Editing a minibinder against ribosomal protein L30e

A phenylalanine in a surface loop was the lone aromatic residue of the site studied here, on the 50S ribosomal protein L30e of an Altiarchaeales archaeon. Every structure and binding verdict below came from computation rather than experiment.

Target sequence: MKKVRDEIASIVKTGKIVIGSKRVKKALLSGNIKFAIISRNCPNEIKEDIIYYSALSKIPYKIVDEDANDLGSICGKPFSISVIGVVDTENSEIFKGMRNGKN

Starting minibinder: MFVELNYDPKENELTLTVVIPKEDNPNRSRLEDFLENAPPDLAARYAREILRALDEFARKIARHPEYSTPAFRRRFARLRRRFARLLRRAQ

Computed backbone of the complex, before any changes:
Amino acid sequence: MKKVRDEIASIVKTGKIVIGSKRVKKALLSGNIKFAIISRNCPNEIKEDIIYYSALSKIPYKIVDEDANDLGSICGKPFSISVIGVVDTENSEIFKGMRNGKN
Amino acid sequence: MFVELNYDPKENELTLTVVIPKEDNPNRSRLEDFLENAPPDLAARYAREILRALDEFARKIARHPEYSTPAFRRRFARLRRRFARLLRRAQ
Repeated sequence: MKKVRDEIASIVKTGKIVIGSKRVKKALLSGNIKFAIISRNCPNEIKEDIIYYSALSKIPYKIVDEDANDLGSICGKPFSISVIGVVDTENSEIFKGMRNGKN
Repeated sequence: MFVELNYDPKENELTLTVVIPKEDNPNRSRLEDFLENAPPDLAARYAREILRALDEFARKIARHPEYSTPAFRRRFARLRRRFARLLRRAQ
């Protein structure tokens, strides 16, 4: 079974990501990301905000099984990351399993 | 309380996110308004916890030379001073 972690790591190698809930909210409003990735342990208030702005902008999101510490490590950062925005990717098929309740 | 810090060295952007439990912030005020209007003991408690999170973040960054730059230190000091000032006022 292909791990979501490996898919996220592949995206991060492109260097076209936005990290952090505040920056991802701004990117959702400006339409500058293709989708959002939310950690499993993201606080509900933050998660609800990201979901709200995703719906408003019609940009999909996925809540993944990785915790914020895991996402930080995957992104090569010395700190935890609750939300990641993907700015661009060459292969959208990588993300089909990551689209979670787009309405 | 939840506190998360992120730093982007390319943009020199340090961001702080704080989630205040609803029982302490029933009106869902923004952090700055909450700290300004809360009872002094509560505001001091939050300022203290935010300072602790800031100092922990700085220690993590210090282990990574590509992040621990003079630009980071100036941005961090400005942010830390804001909450240190709030704590002093509440005491």

That phenylalanine was the target's Phe79. The site also included its basic Lys22 and Arg23 and nonpolar Pro43 and Ile46, and the binder met it mainly with two strands. Each variant carried one binder edit and was compared with the parent sequence, the best design up to that point.

Binding-wise, the p.Glu4Thr variant was predicted to be severely impaired. On the binder's first strand, Glu4 had hydrogen-bonded to the side chain and backbone of the target's Ser82. The variant had no reliable pose, perhaps because threonine was too short to reach these partners.

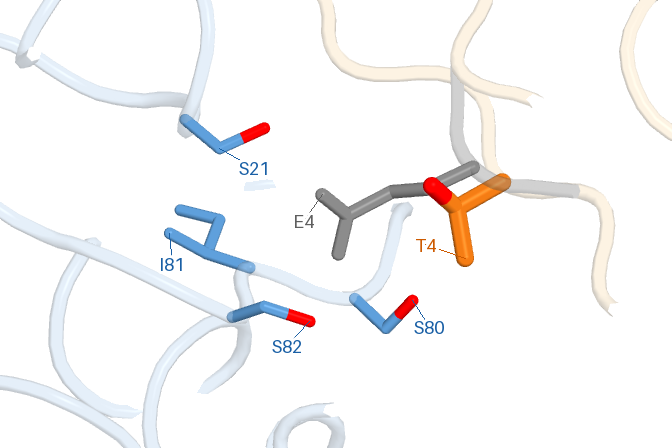
The p.Glu4Thr variant overlaid on the parent's pose near target Ser21, Ser80, Ile81 and Ser82, with the old side chain gray, the new one orange and target residues blue. In every panel, a dashed line is a polar contact in that particular model; some don't hold up in repeat predictions, and the text doesn't count them.

Binding was modelled for p.Phe2Leu, which hurt it badly. Phe2, on the same strand, had rested against the target's Pro43 and Ile46. Leucine kept the hydrophobic character but gave no dependable placement, suggesting that this patch needed the broader, flatter ring.

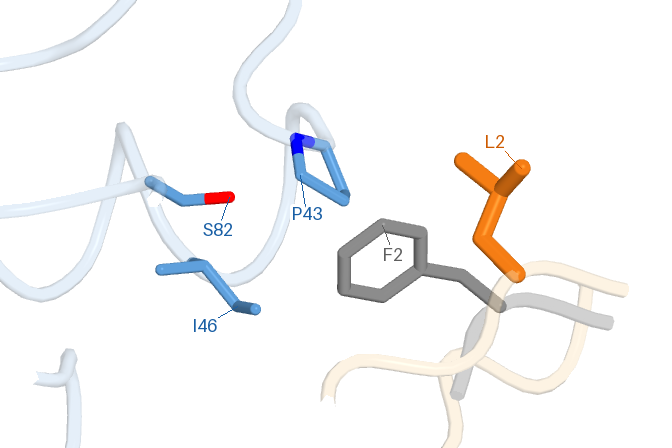
The p.Phe2Leu edit with target Pro43, Ile46 and Ser82.

Against the target, the p.Ile20Val form was predicted to perform on a par with the parent sequence. The binder's Ile20, in a loop, had only grazed the target's Glu45, and the smaller valine made no lasting contact. There was apparently little to lose, and the edit was not kept.

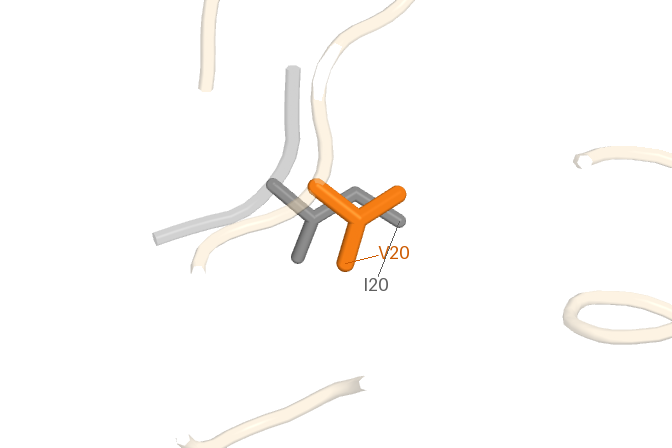
The p.Ile20Val edit, with no target residue close enough to draw.

The p.Tyr7Lys variant was impaired in predicted binding. This first-strand tyrosine had brushed the target's Phe79, and lysine brushed both Phe79 and Ile19. The target's Arg23 lost its salt bridge to binder Asp8 and engaged binder Glu11 and Thr15 instead. Added positive charge near an arginine may have been unfavorable.

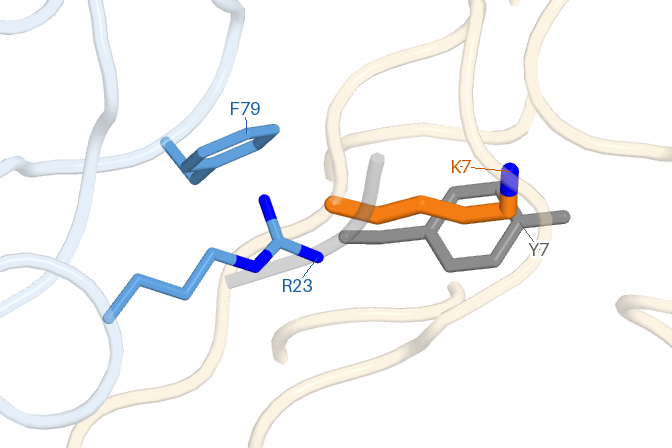
The p.Tyr7Lys edit with target Arg23 and Phe79.

Modelling of p.Asn6Tyr showed that it hurt binding. Asn6, also on the first strand, had lain against the target's Phe79 while hydrogen-bonding to the backbone of Ser80. Tyrosine touched Phe79 and Arg23 but gave up that bond, so extra bulk seemed a poor trade for a well-placed amide.

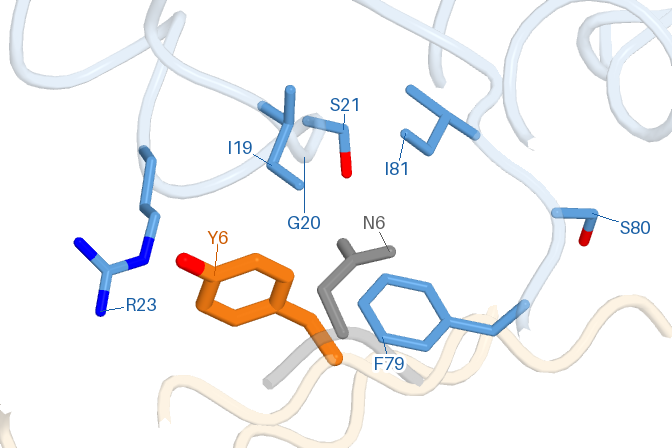
The p.Asn6Tyr edit with target residues including Arg23, Phe79 and Ser80.

The p.Tyr67Gln form performed far worse than the parent sequence in the prediction. From a binder loop, Tyr67 had hydrogen-bonded to the target's Lys77 and leaned on Pro78. No trustworthy pose emerged with glutamine, which can form hydrogen bonds but lacks the ring that probably made tyrosine a good partner for proline.

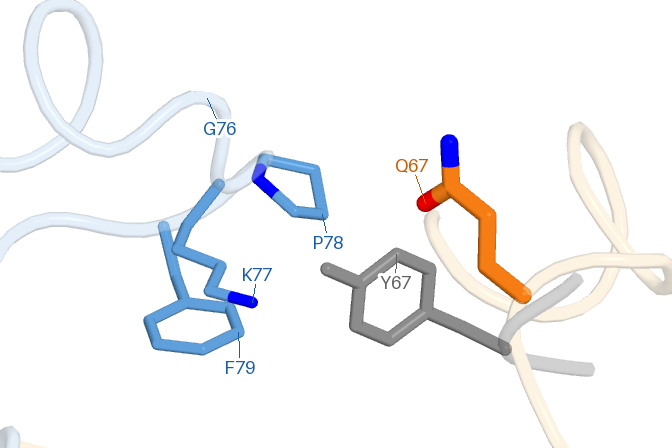
The p.Tyr67Gln variant overlaid on the parent's pose near target Gly76, Lys77, Pro78 and Phe79.

For the p.Leu5Phe variant, computed binding was impaired. Both side chains at this first-strand position only skimmed the target's Phe79 and Ser80, so the contacts did not explain the loss.

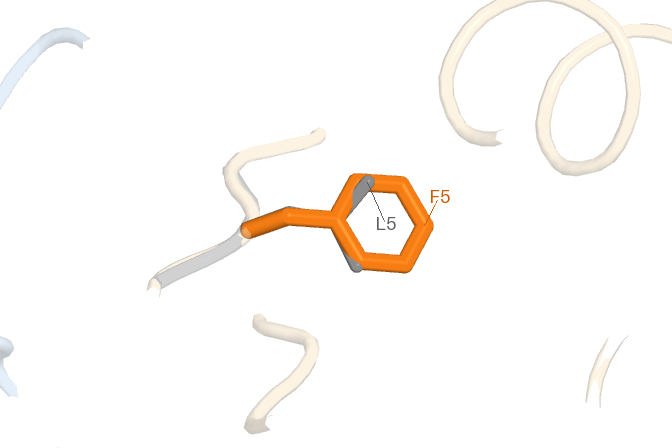
The p.Leu5Phe edit, with no target residue near enough to show.

Binding was computed for p.Ser29Asp, which neither helped nor hurt it. This binder loop position had no persistent target contact before or after, leaving the new charge without an evident partner. The starting design remained the parent sequence.

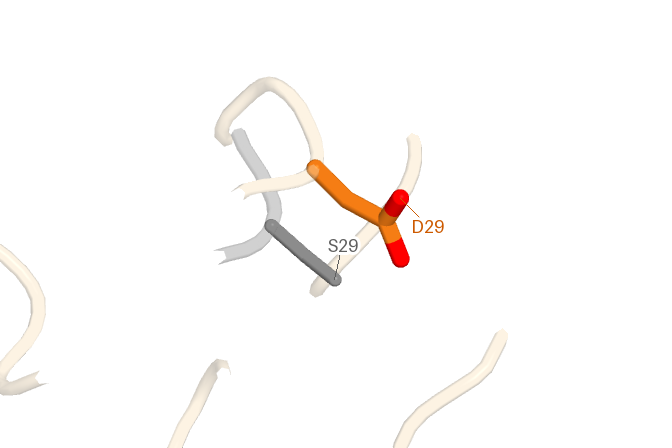
The p.Ser29Asp edit, with no target residue within drawing range.

Against the target, the p.Thr15Asp form was expected to perform better than the parent sequence. On the second strand, Thr15 had touched the target's Lys22, whereas aspartate touched both Lys22 and Arg23. Negative charge plausibly suited this basic pair, although the aspartate formed no salt bridge in this model. Binder Glu4 also gained a hydrogen bond to the target's Ser80 and contact with Ile81. This variant became the parent sequence.

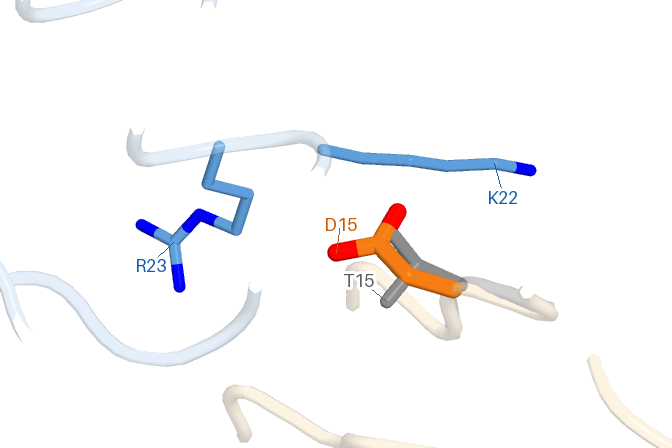
The p.Thr15Asp edit with target Lys22 and Arg23.

Binding-wise, the p.Val19Asp variant was predicted to be impaired. Val19, on the second strand, had nestled against the target's Glu45 and Ile46. Aspartate touched Pro43 instead and sat close to the like charge of Glu45, while binder Glu4 lost its recently gained contacts. Repulsion and lost nonpolar packing probably both contributed.

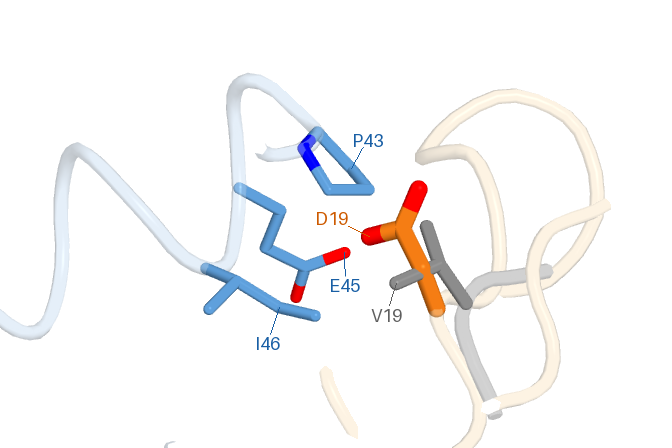
The p.Val19Asp edit with target Pro43, Glu45 and Ile46.

Binding was modelled for p.Thr17Asp, which hurt it. In the parent sequence, this second-strand threonine had lain against the target's Ile46. Aspartate hydrogen-bonded to the target's Ser21 and touched Lys22, but the Ile46 contact disappeared, as did the bond from binder Asn6 to target Ser80. The new polar contact apparently did not repay those losses.

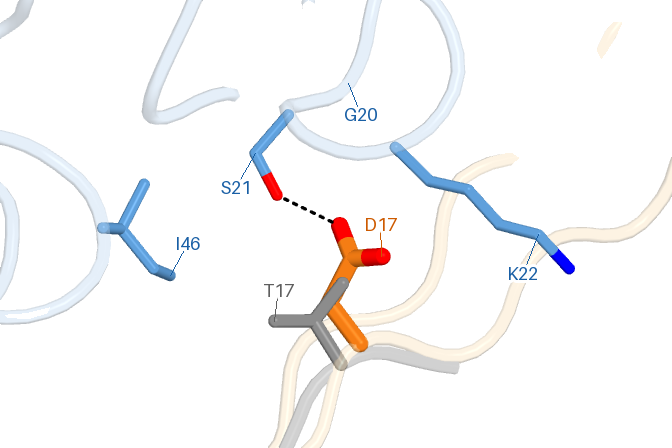
The p.Thr17Asp edit with target Gly20, Ser21, Lys22 and Ile46.

The p.Glu4Tyr form was computed to perform far worse than the parent sequence. Tyrosine pressed against the target's Pro43, Ile46 and Ser82 but made none of glutamate's hydrogen bonds to Ser80 and Ser82. Binder Phe2 and Thr17 both lost touch with the target's Ile46, as though the ring had crowded them out.

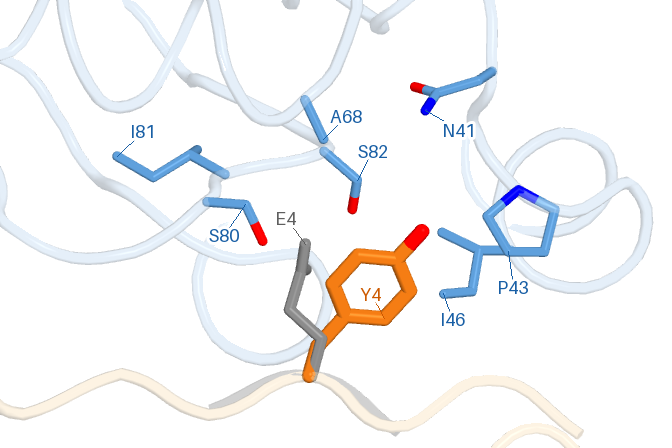
The p.Glu4Tyr edit with target residues including Pro43, Ile46, Ser80 and Ser82.

The p.Asp8Tyr variant was improved in predicted binding. Asp8, on the first strand, had formed a salt bridge with the target's Arg23. Tyrosine kept contact with Arg23, packed against the target's Ile19 and hydrogen-bonded to its backbone. The longer, aromatic side chain likely gained more than the charge pair had supplied, especially with other binder acids still near Arg23. The edit joined p.Thr15Asp in the parent sequence.

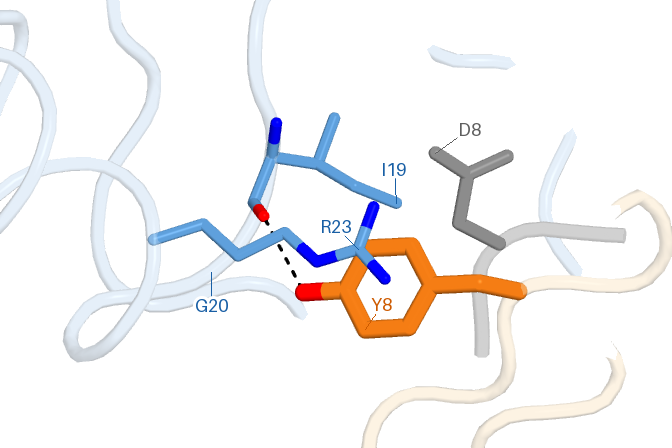
The p.Asp8Tyr edit with target Ile19, Gly20 and Arg23.

Modelled on this new background, p.Glu4Thr hurt binding. Threonine only grazed the target's Ser80, abandoning the hydrogen bonds to Ser80 and Ser82 and the contact with Ile81. A new salt bridge between binder Asp15 and target Lys22 evidently did not compensate.

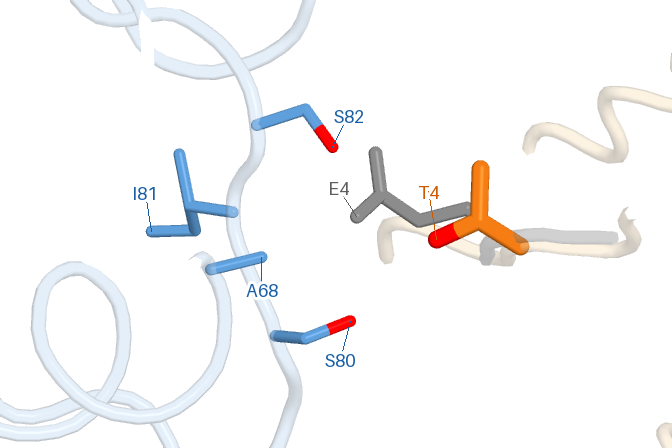
The p.Glu4Thr edit with target Ala68, Ser80, Ile81 and Ser82.

Against the target, the p.Glu4Leu form was predicted to perform far worse than the parent sequence. Leucine made only glancing contact with the target's Ser80 and Ser82. It is closer to glutamate in size than threonine is, but its side chain cannot hydrogen-bond, suggesting that bulk alone was insufficient here.

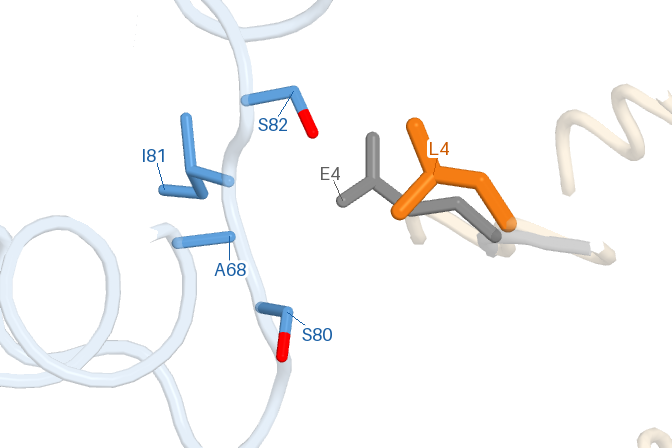
The p.Glu4Leu edit with target Ala68, Ser80, Ile81 and Ser82.

The p.Glu4Tyr variant of the current parent sequence was severely impaired in computed binding. The ring again settled on the target's Pro43 and Ile46, the serine hydrogen bonds vanished, and binder Phe2 lost its hold on Ile46. Tyrosine seemed to compete for a patch that was already occupied.

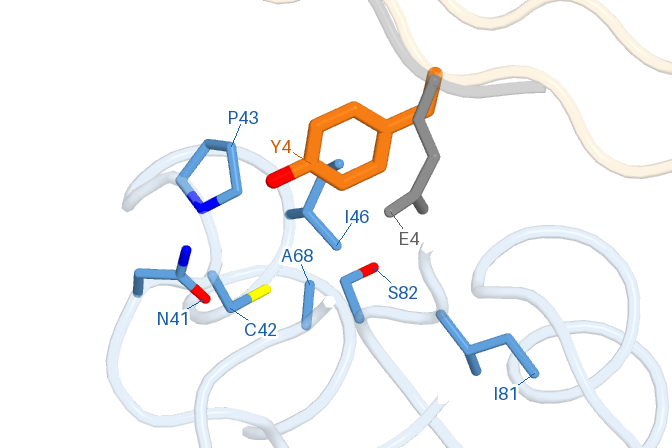
The p.Glu4Tyr edit with target residues including Pro43, Ile46, Ile81 and Ser82.

Binding was computed for p.Phe57Gln, which neither helped nor hurt it. From the binder's second helix, Phe57 had packed against the target's Phe79, which glutamine scarcely reached. Binder Tyr7 moved into contact with Phe79, and binder Asp15 and Arg28 formed salt bridges with target Arg23 and Glu48, respectively. These gains may have offset the loss, but the edit was not carried forward.

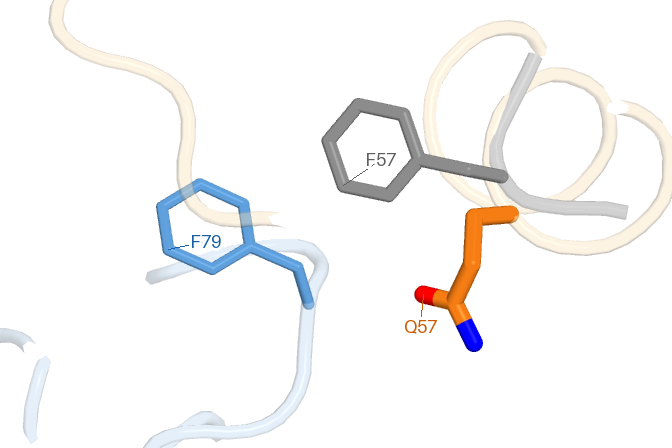
The p.Phe57Gln edit with target Phe79.

In the prediction, the p.Leu5Trp form performed worse than the parent sequence. Like leucine, tryptophan only skimmed the target's Phe79 and Ser80, and contacts gained elsewhere did not account for a decline. Since phenylalanine had also fared worse here, large rings may have fitted poorly within the binder itself.

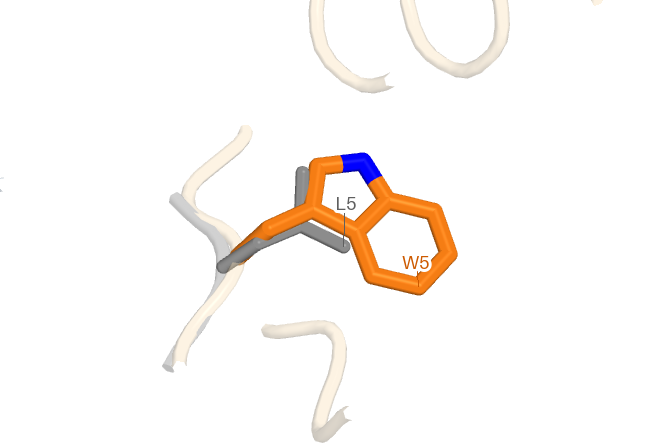
The p.Leu5Trp edit, with no target residue close enough to draw.

The best design overall combined p.Thr15Asp and p.Asp8Tyr. It was predicted to bind far better than the starting design, with a confidently modelled interface.

Final minibinder: MFVELNYYPKENELDLTVVIPKEDNPNRSRLEDFLENAPPDLAARYAREILRALDEFARKIARHPEYSTPAFRRRFARLRRRFARLLRRAQ

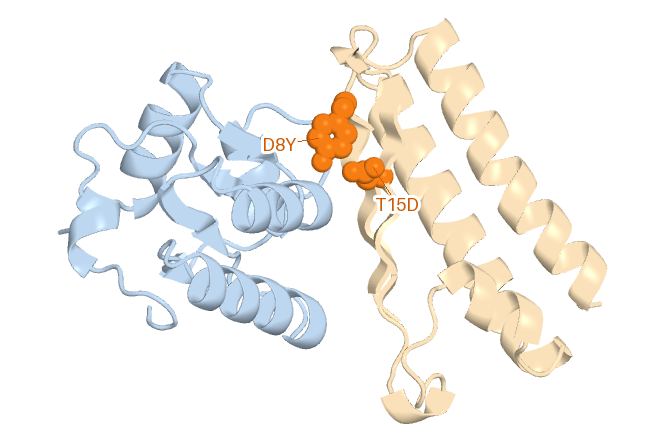
The whole final complex, with the target pale blue, the binder pale orange and the side chains changed by p.Asp8Tyr and p.Thr15Asp as orange spheres.

For this target, the predictions favored a long hydrogen-bond acceptor, glutamate, at binder position 4 to reach the target's Ser80 and Ser82, and a compact amide at position 6 for the Ser80 backbone. They favored aromatic rings at binder position 2, against target Pro43 and Ile46, at position 67, against Pro78, and at position 8, where tyrosine met both Ile19 and Arg23. Acidic side chains suited the target's Lys22 and Arg23: binder Asp15 lay against the lysine, whose partners also included the backbone of binder Leu16, while binder Glu11 and Glu13 paired with the arginine. The binder's ring at position 57 appeared replaceable, and the edits at 20 and 29 made little difference.

The predictions disfavored short, nonpolar or aromatic replacements for binder Glu4, large rings at positions 5 and 6, and lysine at 7. They also disfavored aspartate at binder positions 17 and 19, where small, uncharged side chains better suited the target's Ile46 and neighboring Glu45.